# Side-chain replacements in a nanobody against a PPM-type phosphatase

The target, a PPM-type phosphatase domain-containing protein from Acidobacteriota: MQLPFPRKKKSLAPAAPQPAPIAVPRMNEAEMAAVYHGKRIGGDFYDFLRVSPHVVLFGLLDVAGRHQENQTIVSAAQKTFRTMGTELFSGDDINESNAMLELSLQLNRTIMQTAGGVRSCPAFVGAYNDLLGTVCYSNAGHTPALLRDHTGITQLPATGLPFGLFSHVTHDAPTAALEAGAALLLVSRGVTEGKCRGEEFGLERVEKALEKATLSNAEQLCGKILDSVEQFMCAPPTHNDVTALALVRLSAAKAASA

The starting nanobody (VHH): QVQLQESGGGLVQPGGSLRLSCAASGTNIRNDVMGWYRQAPGKERELVASILNPRLIHYAESVEGRFTISRDNVKNTLYLQMNSLKPEDTAMYYCRDVDKESWGQGTQVTVSS

Co-folded model of the target and the binder:
Amino acid sequence: MQLPFPRKKKSLAPAAPQPAPIAVPRMNEAEMAAVYHGKRIGGDFYDFLRVSPHVVLFGLLDVAGRHQENQTIVSAAQKTFRTMGTELFSGDDINESNAMLELSLQLNRTIMQTAGGVRSCPAFVGAYNDLLGTVCYSNAGHTPALLRDHTGITQLPATGLPFGLFSHVTHDAPTAALEAGAALLLVSRGVTEGKCRGEEFGLERVEKALEKATLSNAEQLCGKILDSVEQFMCAPPTHNDVTALALVRLSAAKAASA
Amino acid sequence: QVQLQESGGGLVQPGGSLRLSCAASGTNIRNDVMGWYRQAPGKERELVASILNPRLIHYAESVEGRFTISRDNVKNTLYLQMNSLKPEDTAMYYCRDVDKESWGQGTQVTVSS
């Protein structure tokens, strides 16, 4: 199912696609997906990386503005994410919070070095542990992630400043439970700042869309969220791409059939 | 149309105080990373302080303990309280919405005996 841009607008479909889709690691009890819509070289970037039999790393970066050098920043961040993510999370007896803090420090240093210390890179980086049913995460100035479970929706707000602004910052790396049947949703600022007639879509509308969504398919969930903001907007976003990333933990019945 | 308008600069003696204001219009700044930057003659622009919320604030080492950044979400205004001013603080001070990459036009602070 595709959601077209409104026909009465003068905007064009994206001229260049986002970089090639990143392979999603196979998981028995969970699905991850990301969906991206962009018209220009934006700063939105996501990645997934299995780093151990029970841990999959995921991240969404939202480099501010539209700059040609954003691709250089994204490439450097991806390399650090994969290289350091593998190194920090692949050993035995890992303290996930310490590993996430160190990964965050390395990402910050990489972005500072690449962008000269003047570019903001909001990011959410997480480690899903399928043995524990948990997500250890760092939210570096990113839009609050939304966790929907049987108790409702909980926001996972920023735990630190965006990457790329200061060389010596400390980030917190808390852990959230992800129950069977629950979902974690990340959206880029392009989603919450989507506008029509001066009104932003806002995180509240994302929450309402998440409340109504079926949590059985991660890609479908992302698509539904992006459909909602695109139906709201009078014109395509002018500053940032629209990206959603979802982690869905399957119910016991669904997980058995997977 | 994001507009950021700084005010509160001026000439002050060493040891004095100033309070800079940055009124934002055309956007809501309450959920944004906001910053104060400064540029002395012949030097590059540098970050002085930034705030996401009251628990997530950072200061440059050169101003820590003397400067305080704050935000009034009702007035949609960013502040920089500058105490114990030194000649080295002389610069054009800029307000920035870091997330929207928007800059104010600057307000001059001159610390001179």
């Amino acid at each position: 199912m595709q959601l077209p841009f409104p026909r009465k607008k003068k905007s064009l479909a994206p001229a260049a696609p986002q970089p090639a889709p990143i392979a999603v690691p196979r998981m028995n009890e969970a699905e991850m997906a990301a969906v991206y819509h962009g018209k220009r070289i934006g700063g939105d970037f996501y990645d997934f990386l299995r780093v151990s039999p029970h841990v999959v790393l995921f991240g969404l970066l939202d480099v501010a503005g539209r700059h040609q050098e954003n691709q250089t920043i994204v490439s450097a961040a991806q390399k650090t994410f994969r290289t350091m993510g593998t190194e920090l999370f692949s050993g035995d007896d890992i303290n996930e919070s310490n590993a996430m803090l160190e990964l965050s420090l390395q990402l910050n240093r990489t972005i500072m070095q690449t962008a000269g210390g003047v570019r903001s890179c909001p990011a959410f980086v997480g480690a899903y542990n399928d043995l524990l049913g948990t997500v250890c995460y760092s939210n570096a100035g990113h839009t609050p992630a939304l966790l929907r479970d049987h108790t409702g929706i909980t926001q996972l707000p920023a735990t630190g400043l965006p990457f790329g602004l200061f060389s010596h910052v400390t980030h917190d790396a808390p852990t959230a439970a992800l129950e069977a049947g629950a979902a974690l949703l990340l959206v880029s600022r392009g989603v919450t700042e989507g506008k029509c007639r001066g009104e932003e879509f806002g995180l509240e509308r994302v929450e309402k869309a998440l409340e109504k969504a079926t949590l059985s398919n991660a890609e479908q969930l992302c698509g539904k969220i992006l459909d909602s903001v695109e139906q709201f907007m009078c014109a395509p976003p002018t500053h940032n791409d629209v990206t959603a990333l979802a982690l869905v933990r399957l119910s016991a019945a669904k997980a058995a059939s997977a | 149309q994001v507009q950021l308008q700084e005010s509160g600069g001026g000439l002050v003696q060493p040891g004095g105080s100033l309070r800079l204001s940055c009124a934002a219009s055309g956007t809501n700044i309450r959920n944004d990373v906001m910053g104060w930057y400064r540029q002395a003659p012949g030097k590059e622009r540098e970050l002085v302080a930034s705030i996401l919320n009251p628990r997530l604030i950072h200061y440059a080492e050169s101003v820590e303990g003397r400067f305080t950044i704050s935000r009034d979400n009702v007035k949609n205004t960013l502040y920089l309280q500058m105490n114990s001013l030194k000649p080295e603080d002389t610069a054009m001070y800029y307000c920035r919405d870091v997330d929207k990459e928007s800059w104010g036009q600057g307000t001059q602070v001159t610390v001179s005996s």

All structures and binding effects here were predicted by computation, and none was measured. Numbering runs sequentially along each chain and follows no antibody scheme.

The site consisted mostly of loops. The binder's CDR2 lay along the largely nonpolar target stretch from Ala158 to Phe166. CDR3 met a more polar area, including target His67 and Arg119 in loops and Arg189 and Glu193 in helical structure.

## The CDR2 face

Carrying Leu52→Ile, the binder in the first trial was predicted to be weaker than the running best, at that point the starting design. Binder Leu52, in CDR2, had only grazed target Gly141, Ala158, Gly160 and Leu161, and the variant had no reliable pose. Isoleucine branches closer to the backbone and may have disturbed the loop, but such light contacts did not explain the loss.

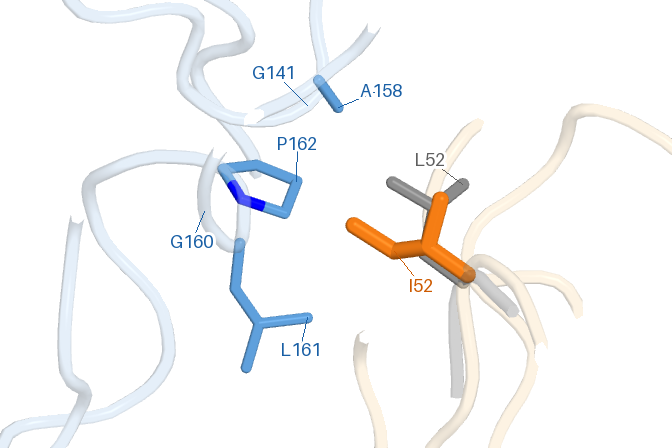
Leu52→Ile, with the old side chain in gray, the new one in orange, and target Gly141, Ala158, Gly160, Leu161 and Pro162 in blue. The close-ups each come from a single predicted structure, whose polar contacts are dashed; the discussion ignores those that don't recur across predictions.

For Leu56→Asn with Lys100→Arg, the computed binding outlook was likely negative. In CDR2, Leu56 had rested against target Ala158, Thr159 and Gly160. In CDR3, Lys100 had formed a salt bridge with target Glu193 while sitting near the like charge of target Arg189. The variant could not be placed with confidence. A polar amide may have been a poor substitute for leucine's packing, though either replacement could have been responsible.

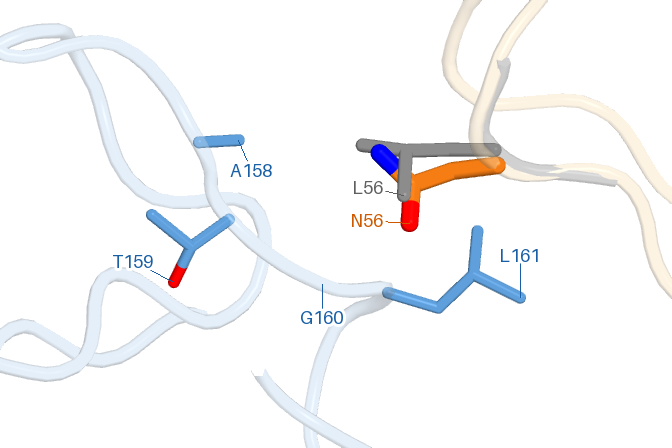
Leu56→Asn, laid onto the earlier design's pose, beside target Ala158 through Leu161.

So here's the deal with the Leu56→Val variant: it was predicted to bind the target better, and it became the running best. The shorter side chain gave up target Ala158 and Thr159, kept Gly160 and picked up Leu161, and the pose shifted. Binder Leu47 now met target Leu165, while binder His58 reached target Leu161 and hydrogen-bonded to the backbone of target His168.

CDR3 lost the hydrogen bonds from Arg96 to the target Val118 backbone and from Glu101 to target His67, along with the Lys100 bridge to target Glu193. Closer seating on the nonpolar loop apparently outweighed those polar contacts.

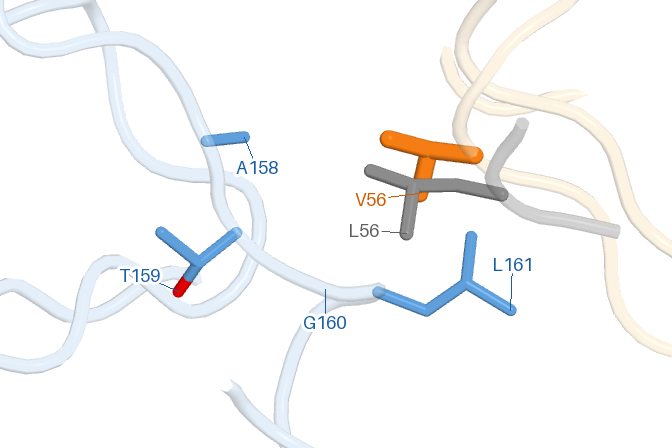
Leu56→Val with target Ala158, Thr159, Gly160 and Leu161.

## CDR3 charges and CDR2 side chains

With Asp99→Gly, the binder was probably weaker than the running best, according to the prediction. Asp99, in CDR3, had lain against target Arg189 and formed a salt bridge with it. No dependable pose emerged for glycine, which has no side chain to supply either interaction and may also have loosened the loop.

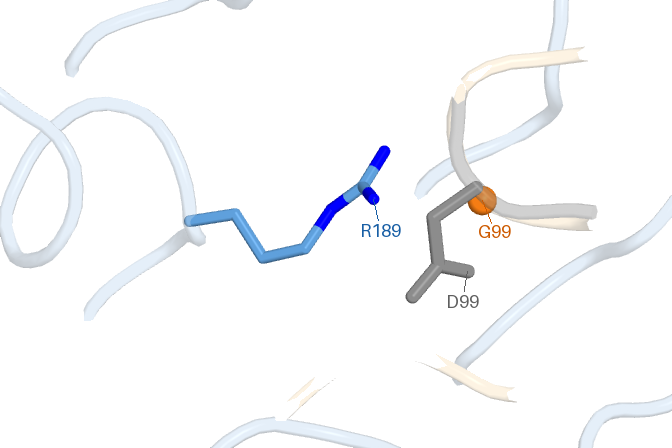
Asp99→Gly next to target Arg189.

The predicted binding outlook for Ile51→Tyr plus Arg96→Glu was strongly negative. Ile51 in CDR2 had only brushed target Leu161, as Arg96 in CDR3 had target Val118, and the variant's placement was uncertain. Position 51 usually points into a nanobody's core, where tyrosine might not fit, while the charge reversal could have unsettled CDR3. The trial did not separate these possibilities.

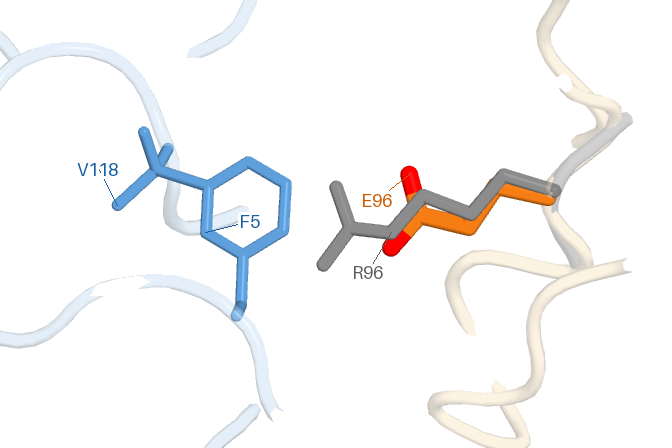
Arg96→Glu, superimposed on the earlier design's pose, with target Phe5 and Val118.

Here's the deal with Asp99→Val: in the model it bound far worse than the running best, with no convincing pose. Valine could not reproduce aspartate's salt bridge to target Arg189. Together with the glycine result, this suggested that the position needed a polar side chain and that nonpolar bulk was no substitute.

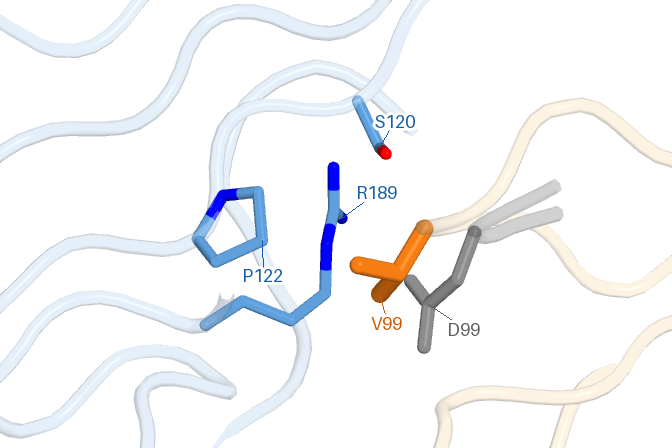
Asp99→Val among target Ser120, Pro122 and Arg189.

Carrying Val56→Arg and Arg96→Lys, the binder was expected to be far weaker than the running best. Binder Val56 had sat against target Gly160 and Leu161, and binder Arg96 had just reached target Val118. The new contacts could not be assigned reliably. A long, charged side chain in valine's place was a plausible cause, although the lysine may have contributed.

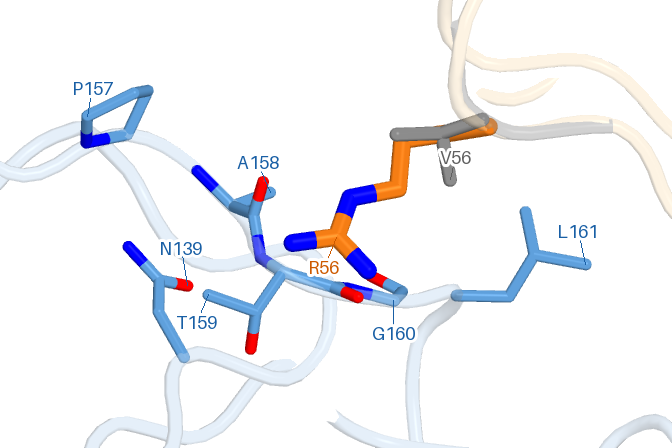
Val56→Arg, overlaid on the earlier design's pose, with target Asn139 and Pro157 through Leu161.

For Ile51→Phe with Leu52→Phe, the modelled binding outlook was sharply negative. Both original CDR2 residues had made glancing contact with target Leu161, and Leu52 also with target Gly141 and Ala158. The variant found no trustworthy pose. Two adjacent rings may have crowded the loop, since light contact does not necessarily mean spare room.

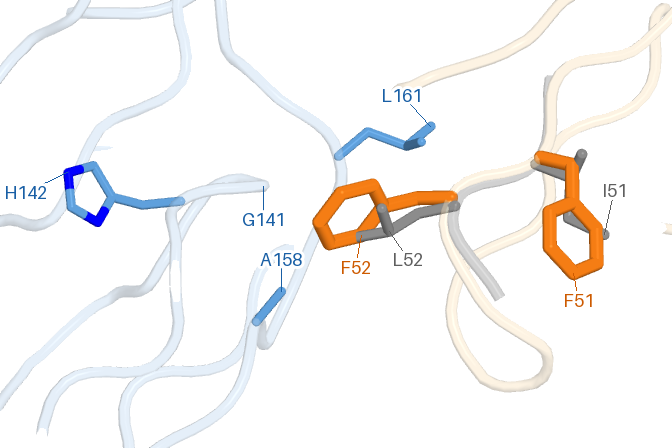
Ile51→Phe and Leu52→Phe near target Gly141, His142, Ala158 and Leu161.

## CDR1 and the target loop around Phe166

The deal with the Asp32→Glu and His58→Met variant was that it was predicted to bind far better, and both replacements were carried forward. In CDR1, Glu32 stayed near the like charge of target Glu193, just as aspartate had. In CDR2, Met58 gave up histidine's hydrogen bond to the target His168 backbone but kept the contacts with target Leu161 and Phe166 and extended its packing to His168 and Val169.

Binder Tyr59 gained a backbone hydrogen bond to target His168, and binder Arg96 and Glu101 recovered their hydrogen bonds to target Val118 and His67. The flexible methionine may have suited this nonpolar surface, but neither replacement was tested alone.

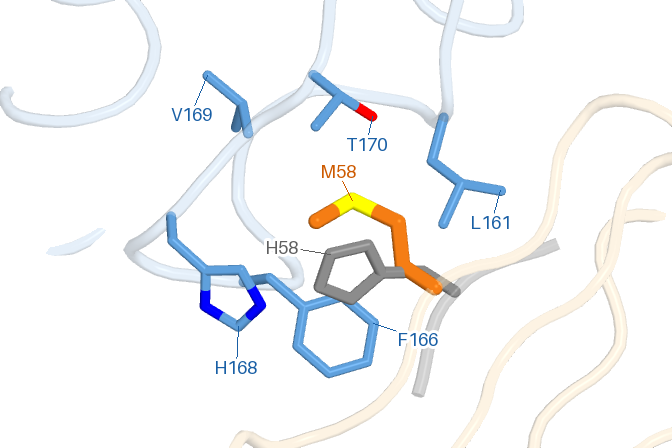
His58→Met with target Leu161, Phe166, His168, Val169 and Thr170.

With Asn31→Gly, predicted binding was probably no different from that of the running best, which stayed in place. Neither residue at this CDR1 position held a lasting contact with the target. Binder Glu101 lost its packing against target Ala64 at no evident cost.

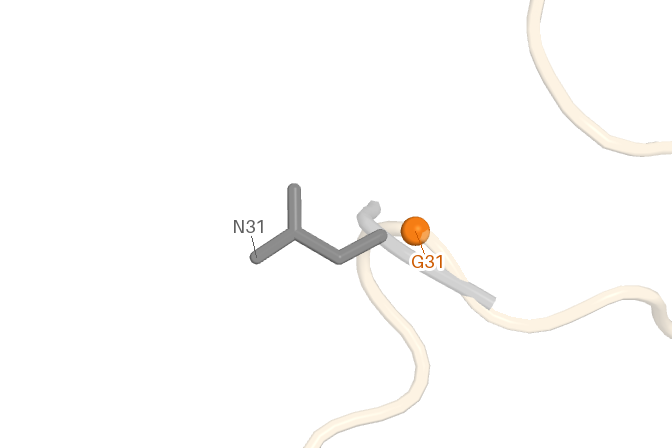
Asn31→Gly, with no target residue close enough to be drawn.

The computed binding outlook for Val56→Ile with Met58→Gly was likely positive, and this pair joined the running best. Binder Ile56 spanned target Ala158 through Leu161, combining the contacts that leucine and valine had each made. Binder Gly58 only skimmed target Leu161 and Phe166, and binder Glu101 lost its salt bridge to target Arg119. Isoleucine's broader coverage may have paid for those losses, or glycine may have helped the loop settle. Either way, methionine's packing was dispensable in this combination.

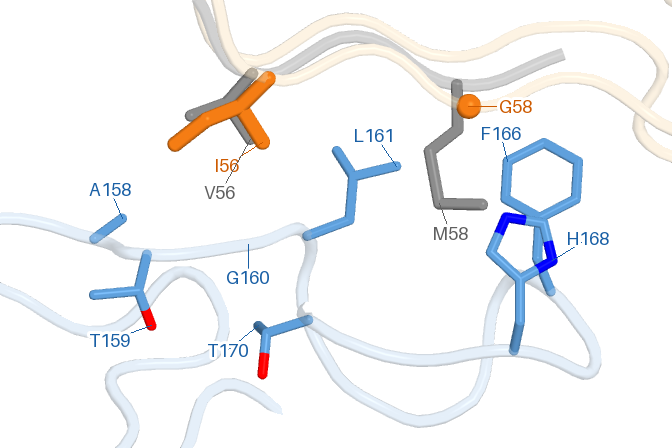
Val56→Ile and Met58→Gly along target Ala158 through Leu161, Phe166, His168 and Thr170.

So here's the deal with Ser50→Phe plus Ile51→Asp: the variant was predicted to bind far worse. In CDR2, the small Ser50 had nestled against target Leu161 and Phe166, with Ile51 lightly touching that same leucine. No credible pose remained. The ring may have been too large for the gap, or aspartate may have put a charge at a normally buried position.

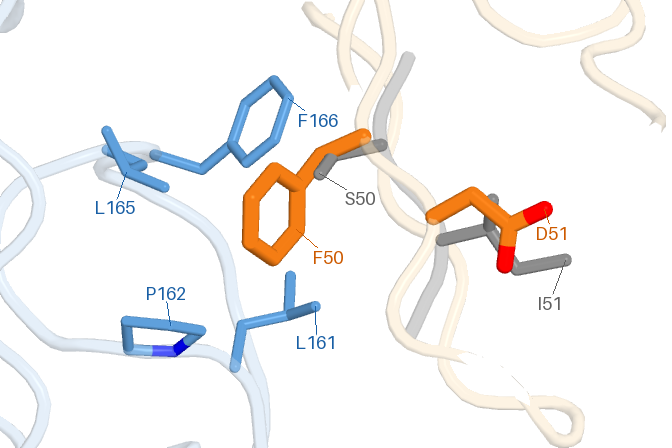
Ser50→Phe and Ile51→Asp beside target Leu161, Pro162, Leu165 and Phe166.

## Polar contacts in CDR3 and the ends of CDR2

Carrying Glu101→Ile, the binder was expected to bind much like the running best, and the replacement was not kept. Glutamate's hydrogen bond to target His67 disappeared, and isoleucine found no consistent partner. Binder Arg96 also lost its bond to the target Val118 backbone. New contacts may have compensated: binder Leu47 and Leu52 packed against target Val118 and Ala158, respectively, and binder Asp99 hydrogen-bonded to target Ser120.

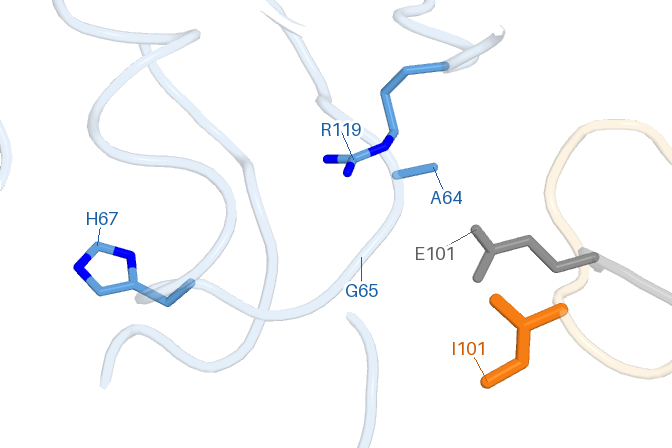
Glu101→Ile with target Ala64, Gly65, His67 and Arg119.

For Asp99→Asn, the predicted binding outlook was likely positive, and the variant became the running best. By this stage, binder Asp99 still leaned on target Arg189 but no longer formed the salt bridge. Asparagine kept that packing and added a hydrogen bond to target Ser120, while binder Glu101 regained its bridge to target Arg119. Although glycine and valine had been tried in an earlier design, the series suggested that size and hydrogen bonding mattered more here than negative charge.

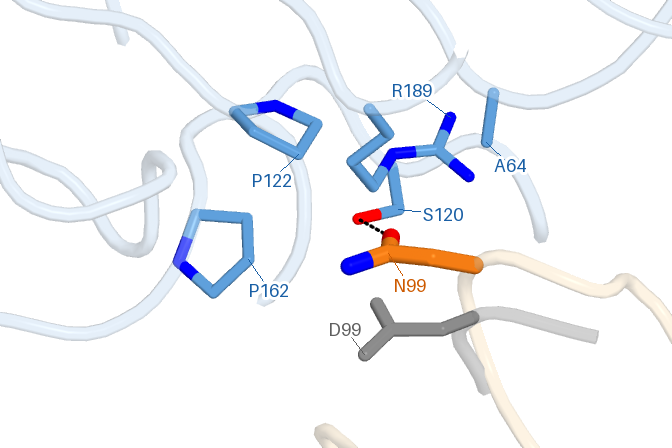
Asp99→Asn among target Ala64, Ser120, Pro122, Pro162 and Arg189.

As for the Ser50→Gly and Tyr59→Asn variant, it bound about the same in the model and was not carried forward. Binder Gly50 retained only a faint touch on target Leu161 and Phe166, while binder Val98 gained packing against target Leu165. Binder Asn59 preserved the hydrogen bond to target His168, presumably because that bond used the binder's backbone and did not need the ring.

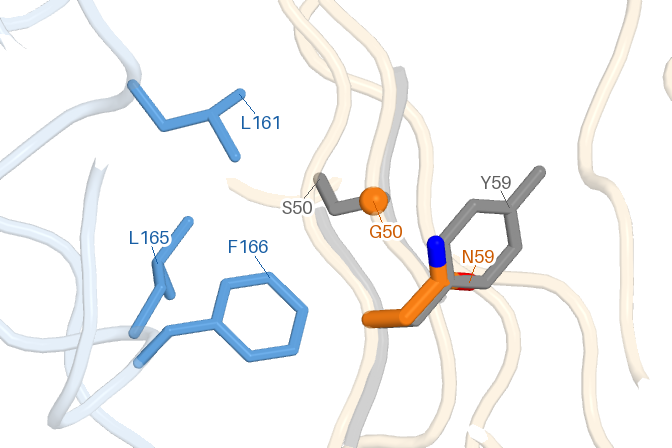
Ser50→Gly and Tyr59→Asn with target Leu161, Leu165 and Phe166.

## The interface as a whole

The overall best design carried Asp32→Glu, Leu56→Ile, His58→Gly and Asp99→Asn. It was predicted to bind far better than the start, with a confidently modelled interface.

Its sequence: QVQLQESGGGLVQPGGSLRLSCAASGTNIRNEVMGWYRQAPGKERELVASILNPRIIGYAESVEGRFTISRDNVKNTLYLQMNSLKPEDTAMYYCRDVNKESWGQGTQVTVSS

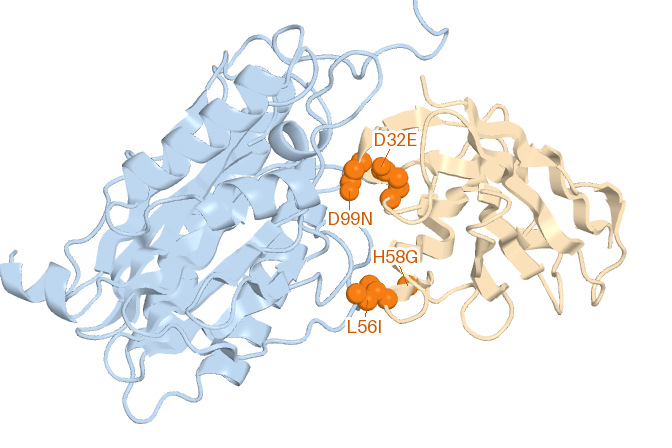
The final complex, with the target in pale blue, the binder in pale orange and the side chains that differ from the start as orange spheres.

Against the target's nonpolar loop, the predictions favored a branched aliphatic residue at binder position 56, with isoleucine covering target Ala158 through Leu161. A small residue at binder position 50 suited the space by target Leu161 and Phe166, and binder position 58 accommodated methionine or glycine. Binder Val33 on target Pro162 and binder Leu47 on target Leu165 and Phe166 added packing, while binder Glu61 and the Tyr59 backbone held target His168.

On the polar side, they favored a compact hydrogen-bonding residue at binder position 99, with asparagine meeting target Ser120 and Arg189. Binder Arg96 and Trp103 engaged target Val118, and binder Lys100 paired with target Glu200, whereas binder Glu101 was replaceable despite its contacts. The predictions disfavored glycine or valine at binder position 99 and isoleucine at 52. On the less certain evidence of paired replacements, they also argued against aromatic rings at 50 through 52, aspartate at 51, polar or charged residues at 56, and replacing Arg96.